# Substitutions in a nanobody against a Rhizobium IPT/TIG domain-containing protein

Rhizobium IPT/TIG domain-containing protein, the target (possibly a single domain): MSKDKAEAEVKIDSLDPDPVEAPLFANKNFKIVGHGFSNKDLEVFISTDKKGSNKISEIKMSIDGHTTTTDDFLMVIAKPELGAPMKTVLWVAVELNGKFQDAKEGFKVV

Starting nanobody, numbered sequentially like the target: QVQLVESGGGLVQAGGSLRLSCAASGRGFSLYTMGWFRQAPGKERDIVAAISRNGRKTYYADSVKGRFTISRDNAKNTVYLQMNSLKPEDTAVYYCNAVFNDDDTGTAYESWGQGTQVTVSS

Predicted starting complex, target first:
């Protein structure tokens, strides 16, 4: 099947835990379950919307090591910093090669 | 890893001031991010203020900004909340919170105090 602009290569099925509650100024480790996570050049971020249109730079995100990542889940670390939206439910989003793939609602800074 | 005991709560008239203290015992206080939370009857526990490990970054809820000041003294293993211009809506149990970030694993470990009552009368 040809991959084109209308079809995403990366899919988020669920978050573990759901919801993810992350303390301000603290690391929060969590799992993203789905597929396509063995792809190169993935970026994970927190967005205010389901389309990944507004990245929240005050919530630092990183992928937790390459040694444990499989195609069907991704371990990530979030660290909310000063200026992050508080107590608002946000989306965990993923891009591949700068192109939005999917987002899942369920992240909150507490 | 760390045990937290709050003190300094009590009854105060509106417009008054209180200073809360949270004494920590255990190792590595300077490695913890500290915070104050409060919970009024029938409500969820809400963040009031937070302070980074070295004290250089602080957060305040909008409802207390300009009136409350969080600070820490790493030599005394203590975090403080100076509460000025108190209002009846500040009435709550105030909890101290400590978070250790393990940057190698991304895991965070939380500790909570037992709380201290603050009551603001009109």
């Amino acid at each position: 099947m040809s991959k084109d602009k209308a079809e995403a290569e990366v899919k988020i099925d669920s978050l573990d835990p759901d919801p993810v509650e992350a303390p301000l100024f603290a690391n929060k480790n969590f799992k993203i379950v789905g597929h396509g996570f063995s792809n190169k050049d993935l970026e994970v971020f927190i967005s205010t919307d389901k389309k990944g249109s507004n990245k929240i730079s005050e919530i630092k995100m990183s992928i937790d090591g390459h040694t444990t990542t499989t195609d069907d889940f991704l371990m990530v670390i979030a660290k909310p910093e000063l200026g992050a939206p508080m107590k608002t439910v946000l989306w965990v989003a993923v891009e591949l090669n700068g192109k939005f793939q999917d987002a899942k609602e369920g992240f909150k800074v507490v | 890893q760390v045990q937290l005991v709050e003190s300094g709560g009590g009854l105060v008239q509106a417009g008054g001031s209180l200073r809360l203290s949270c004494a920590a015992s255990g190792r590595g206080f300077s490695l913890y991010t500290m915070g104050w939370f409060r919970q009024a009857p029938g409500k969820e526990r809400d963040i009031v203020a937070a302070i980074s490990r070295n004290g250089r970054k602080t957060y305040y809820a909008d409802s207390v900004k300009g009136r409350f000041t969080i600070s820490r003294d790493n030599a005394k293993n203590t975090v403080y909340l100076q509460m000025n211009s108190l209002k009846p809506e500040d009435t709550a149990v105030y909890y101290c919170n400590a978070v250790f970030n393990d940057d190698d694993t991304g895991t965070a470990y939380e500790s909570w105090g037992q709380g201290t009552q603050v009551t603001v009368s009109s």

All structures and binding outcomes here are computational estimates, and none has been measured.

## N101->I

The binder's N101, in CDR3, packs against target A26 and N27 and hydrogen-bonds to the backbone of F25 and N27. With isoleucine, predicted affinity falls sharply from that of the starting design. No reliable pose emerges, but isoleucine's side chain cannot hydrogen-bond, which probably matters against exposed backbone.

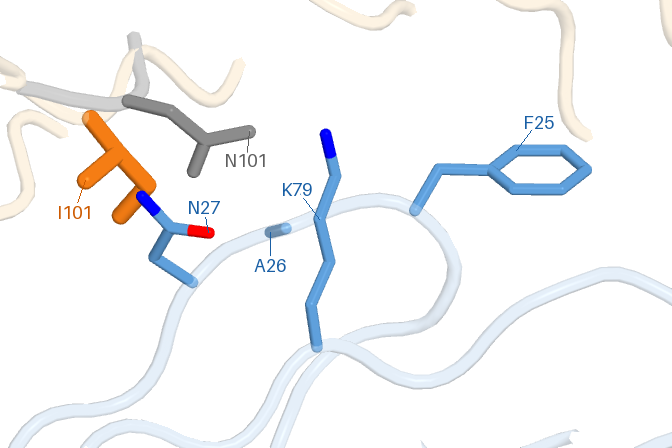
N101->I overlaid on the earlier pose near F25, A26, N27 and K79, with the old side chain gray, the new orange and target residues blue. These views use one predicted model apiece and draw its polar contacts as dashes; the description keeps to bonds found in a majority of the models.

## K57->R

K57, in CDR2, lies against target F25. Arginine is predicted to diminish binding. The charge is conserved, and the pose is too uncertain to show what goes wrong.

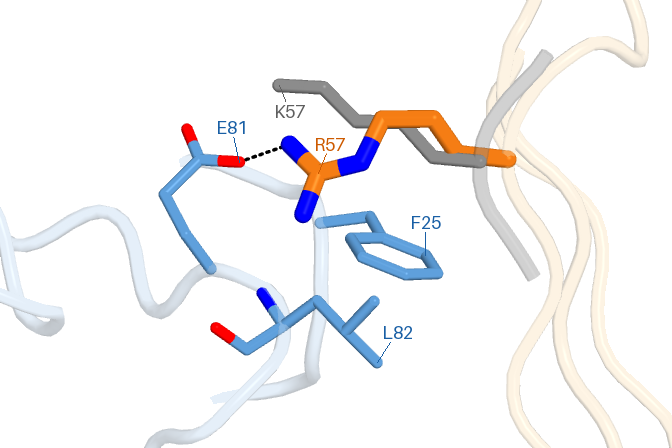
K57->R beside target F25, E81 and L82.

## A50->T + D102->G

A50, in CDR2, also meets target F25, while D102 in CDR3 only grazes N27. Predicted affinity falls steeply. Without a dependable pose, crowding by threonine and extra loop flexibility from glycine both remain possible causes.

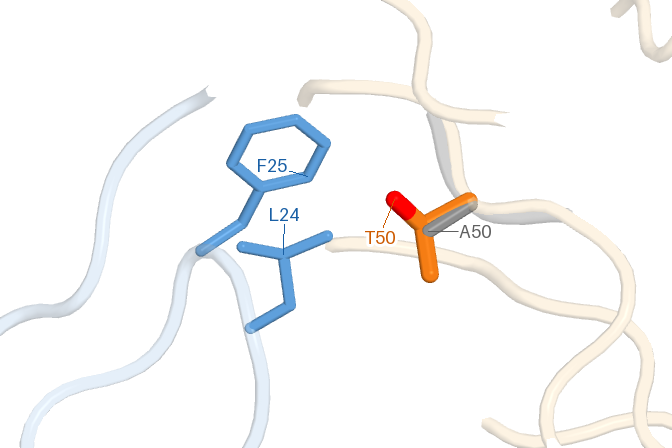
A50->T overlaid on the earlier pose, near target L24 and F25.

## G28->F + I51->K + V99->I + A108->S

G28 has no stable target contact and I51 brushes target F25; in CDR3, V99 packs against A26 and A108 against N27. Predicted affinity rises greatly, and this mutant becomes the current lead.

I99 now reaches target P23 as well as A26, S108 hydrogen-bonds to the N27 backbone, and the binder's S52 settles against F25. F28 and K51 add no contacts. The extra nonpolar reach and new hydrogen bond are plausible contributors, though no substitution is isolated.

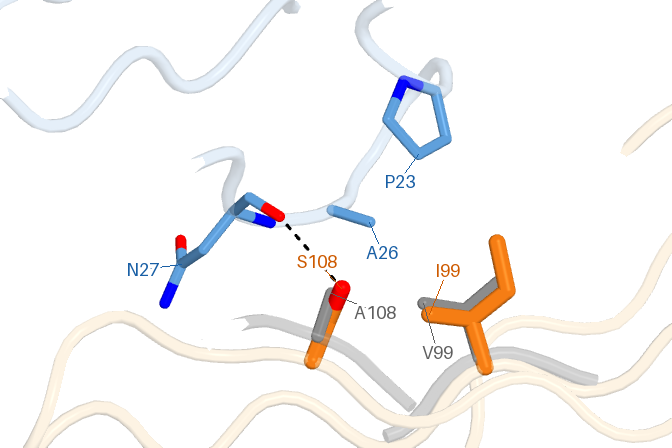
V99->I and A108->S with target P23, A26 and N27.

## K57->R + I99->F

In the current lead, K57 touches target F25 and forms a salt bridge with E81, while I99 covers P23 and A26. The pair is predicted to diminish binding severely. Both new residues keep those contacts, but the pose shifts, and the binder's N101 loses its backbone hydrogen bonds and its packing on A26. Phenylalanine's bulk may be displacing the loop, although arginine was already unfavorable alone.

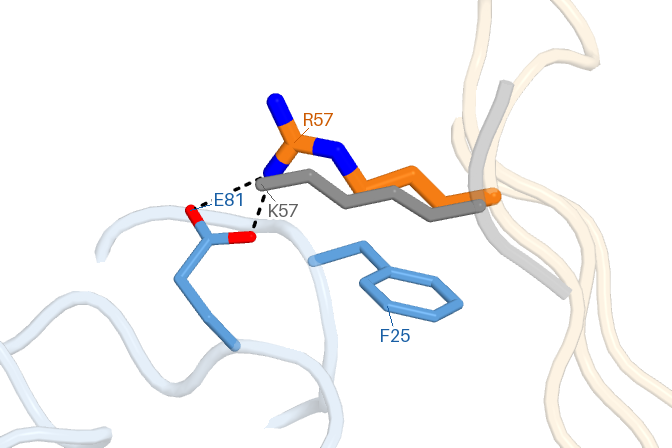
K57->R with target F25 and E81.

## T33->L + N101->K + D103->E + G106->D

T33, in CDR1, packs against target F25 and hydrogen-bonds to its backbone. N101 bonds to the F25 and N27 backbone, D103 bonds to N27, and G106 skims N27, K28, N29 and I77. Predicted affinity falls a long way. The mutant cannot be placed reliably, and with three hydrogen-bonding residues changed, the cause stays open.

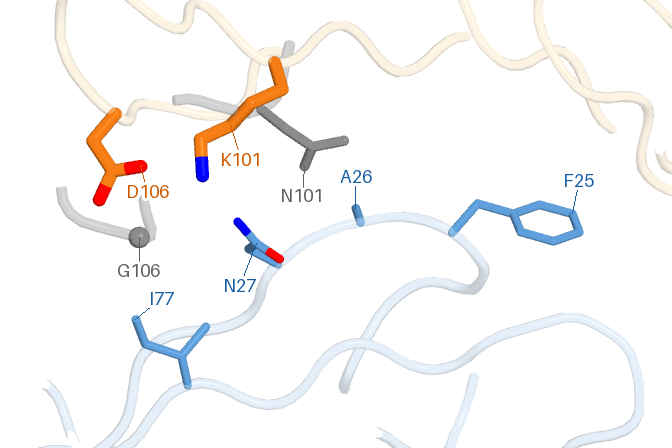
N101->K and G106->D near target F25, A26, N27 and I77.

## T58->Y + D104->Y

T58 lightly touches target F25 and L82, and the backbone of D104 hydrogen-bonds to H66. Two tyrosines here are predicted to diminish binding greatly. Y58 gains nothing, and Y104 merely brushes H66. Losing that bond may contribute, but the contacts hardly explain so large a drop.

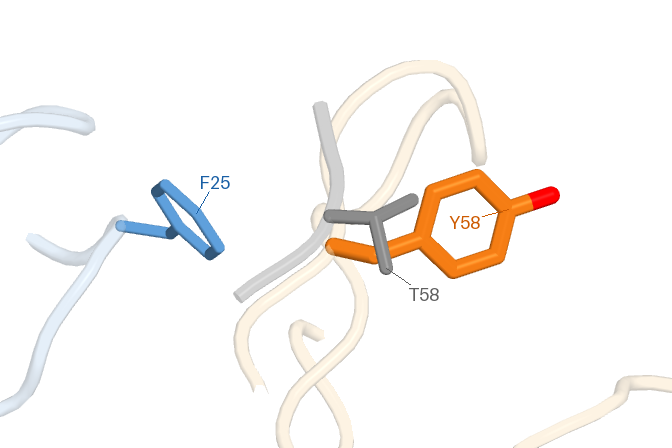
T58->Y beside target F25.

## N101->M

N101 still packs against target A26 and N27 and bonds to the F25 and N27 backbone. With methionine, predicted affinity falls sharply. No trustworthy pose results. Since a flexible nonpolar chain fares as poorly as a branched one, the missing amide is the likely problem.

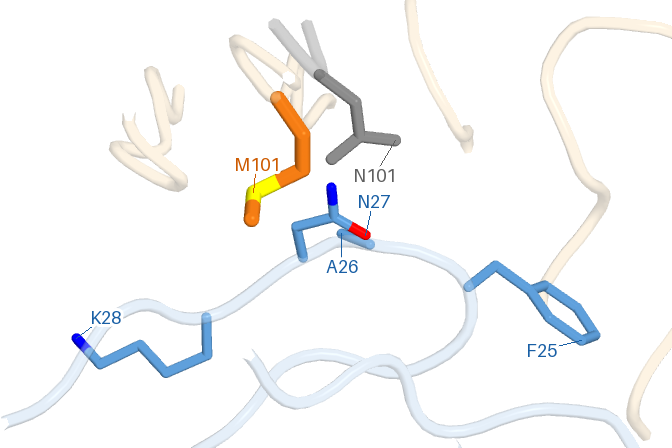
N101->M near target F25, A26, N27 and K28.

## T33->W

T33 offers target F25 both packing and a hydrogen bond to its backbone. Tryptophan is predicted to diminish binding substantially. W33 still touches F25, without the bond, and the binder's T107 gains a backbone bond to N27. However, binder S52 and K57 leave F25, and framework I47 leaves target M86. The indole probably crowds out its neighbors.

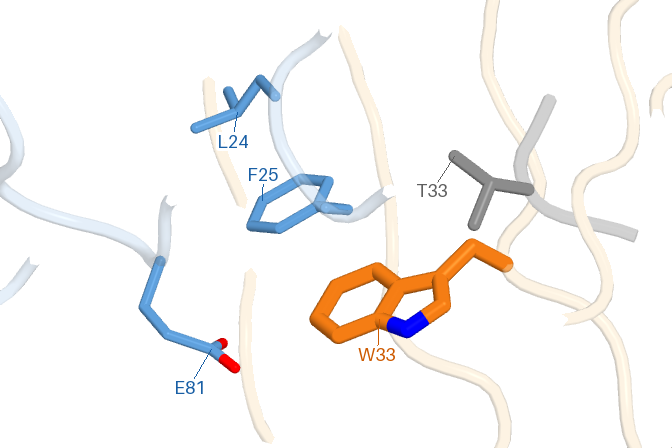
T33->W with target L24, F25 and E81.

## T33->V

The same threonine, packed against and bonded to target F25, now becomes valine. Predicted affinity rises, making this the current lead. V33 keeps the packing and gives up the hydrogen bond, so that bond appears dispensable. Valine is nearly threonine's shape, with a methyl replacing the hydroxyl, which likely suits the phenyl ring without tryptophan's crowding.

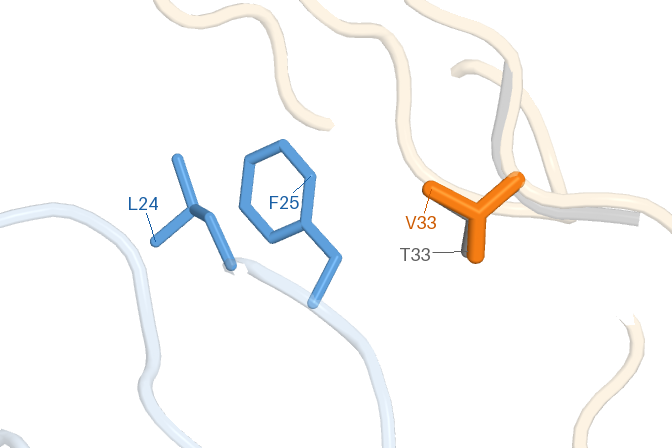
T33->V beside target L24 and F25.

## R53->N + Y109->K

Neither R53 in CDR2 nor Y109 in CDR3 holds a lasting target contact. Together the substitutions are predicted to boost binding, and the mutant takes over as the current lead. The new residues also stay clear of the target, yet binder N101, D103 and the D102 backbone each gain a hydrogen bond to target N27. An indirect effect on CDR3 conformation seems likely, from either substitution or both.

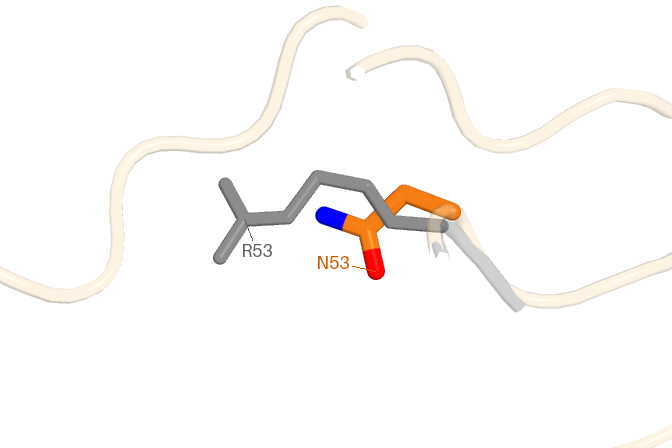
R53->N, with no target residue close enough to draw.

## I99->E + T105->I

I99 rests on target P23 and A26, while T105 grazes H66. Predicted affinity falls heavily. E99 keeps only P23, I105 brushes N29, and binder N101, D103 and S108 each lose a hydrogen bond to N27. A carboxylate is probably a poor match for this nonpolar patch, though I105 may share the blame.

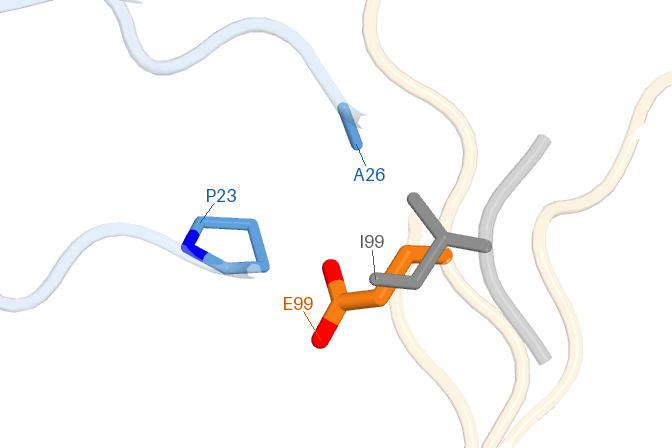
I99->E with target P23 and A26.

## A50->L + Y59->R

A50 contacts target F25, and Y59 in CDR2 spans L24, F25, L82 and M86. This mutant is predicted to diminish binding markedly. L50 adds L24, while R59 loses F25 and bonds to the backbone of target A84. Binder N101 trades a bond to N27 for one to the F25 backbone, S52 leaves F25, and I99 leaves P23. Added bulk and the lost aromatic ring may both disturb the fit around F25.

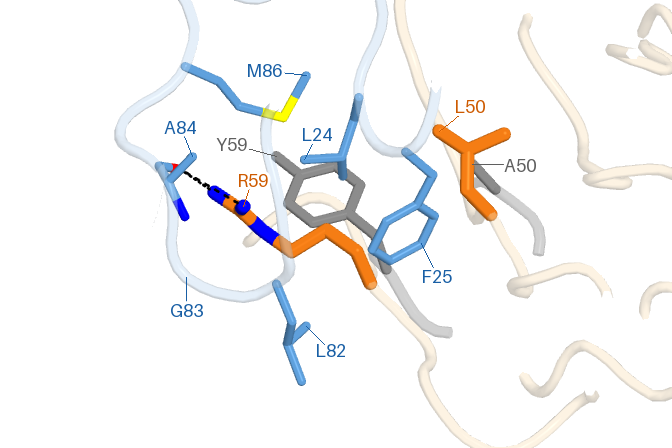
A50->L and Y59->R among target L24, F25, L82, G83, A84 and M86.

## R56->P + D103->P + G106->D + T107->V

R56 has no persistent target contact. D103 hydrogen-bonds to target N27 and pairs with K79, the G106 backbone bonds to N29, and T107 skims N27 and N29. Predicted affinity falls.

P56 remains uninvolved, V107 only grazes N29, and P103 loses both interactions. D106 gives up N29 and packs against target I77, close to the like charge of target D64. Binder N101 and D102 each lose a bond to N27. Repulsion and a thinner polar network could both contribute.

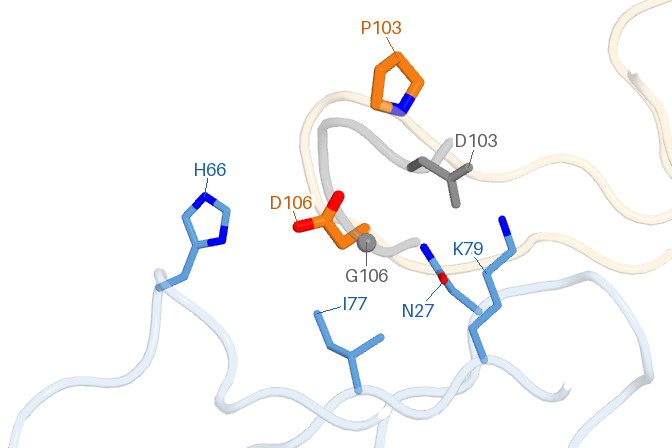
D103->P and G106->D near target N27, H66, I77 and K79.

## K57->M + N101->Y

K57 touches target F25 and pairs with E81; N101 packs against A26 and bonds twice to N27. The predicted affinity falls dramatically. M57 contacts F25 and L82 but cannot form the salt bridge, and Y101 only packs against N27. Binder D102 and D103 lose their N27 bonds, and D103 also loses K79. Tyrosine may be too large for this network, though the missing salt bridge confounds the comparison.

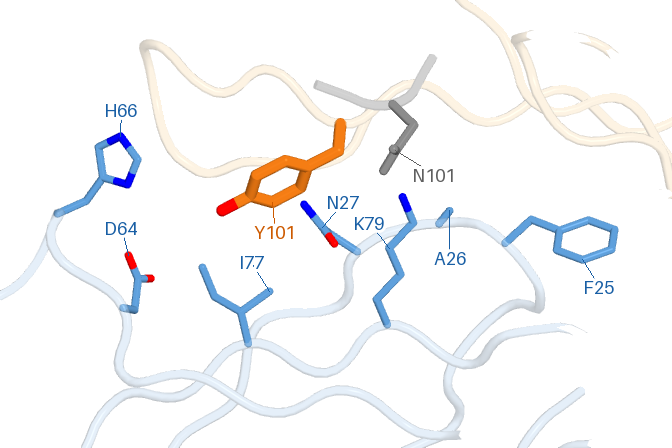
N101->Y with target F25, A26, N27, D64, H66, I77 and K79.

## S108->L

S108 hydrogen-bonds to the backbone of target N27. Leucine alone is predicted to diminish binding greatly. It exchanges that bond for packing against P23. Binder N101 gains packing on N27, but I99 loses A26, D102 loses N27 and D103 loses K79. A small hydroxyl side chain seems to seat CDR3 in a way leucine cannot.

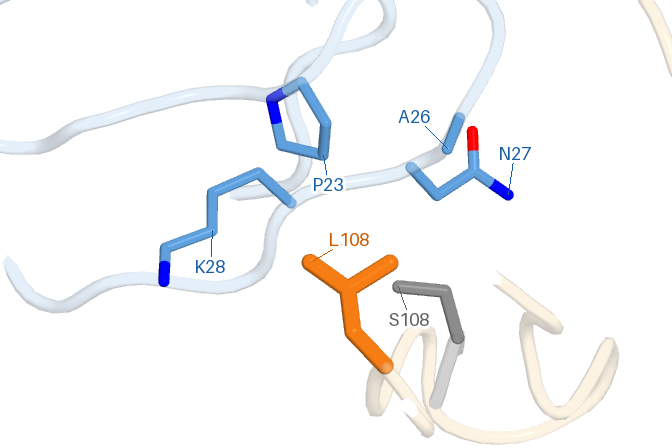
S108->L near target P23, A26, N27 and K28.

## S52->Y + K57->F + N101->F + G106->T

S52 and K57 both contact target F25, with K57 also pairing with E81. N101 engages A26 and N27, and the G106 backbone bonds to N29. Predicted affinity falls far below the current lead's. No credible pose is available, so crowding and lost polar contacts are only guesses.

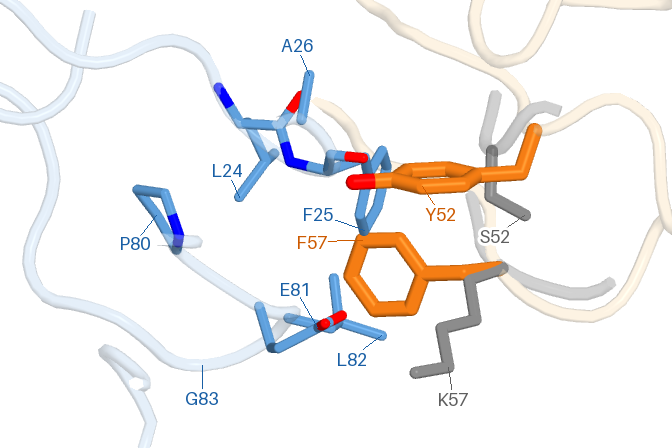
S52->Y and K57->F overlaid on the earlier pose, near target L24, F25, A26, P80, E81, L82 and G83.

## The final design

The best design carries G28->F + T33->V + I51->K + R53->N + V99->I + A108->S + Y109->K. Its interface is confidently modelled, and its predicted affinity is far above the start's.

Final sequence: QVQLVESGGGLVQAGGSLRLSCAASGRFFSLYVMGWFRQAPGKERDIVAAKSNNGRKTYYADSVKGRFTISRDNAKNTVYLQMNSLKPEDTAVYYCNAIFNDDDTGTSKESWGQGTQVTVSS

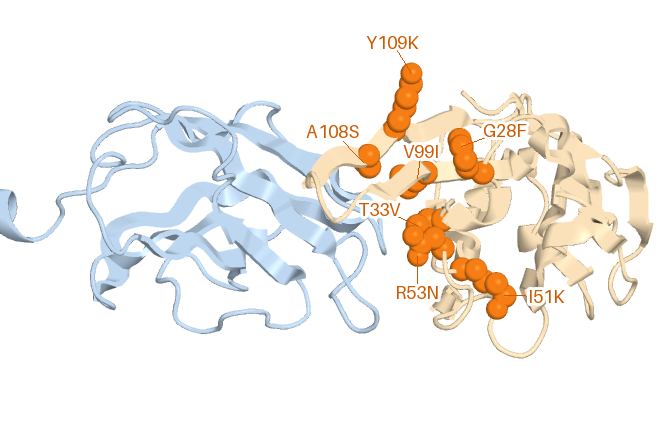
The final complex, target pale blue and binder pale orange, with side chains that differ from the start as orange spheres.

## What the target wants

The predictions favor a close fit around target F25, made by compact V33, A50 and S52 together with K57 and Y59. Lysine 57 also pairs with target E81. The Y59 ring extends over target L24, L82 and M86, with framework I47 joining it on M86. Target P23 and A26 appear to suit a medium aliphatic residue such as I99.

Around target N27, they favor small polar groups: the N101 amide, the S108 hydroxyl, the D102 backbone and D103, which also pairs with target K79. Glycine 106 contributes a backbone bond to target N29.

They disfavor tryptophan at 33, arginine at 57, leucine at 108 and every replacement tried for N101. More tentatively, since these changes came in combination, avoid extra bulk at 50 or 52, an aromatic or acidic residue at 99, and negative charge at 106 near target D64.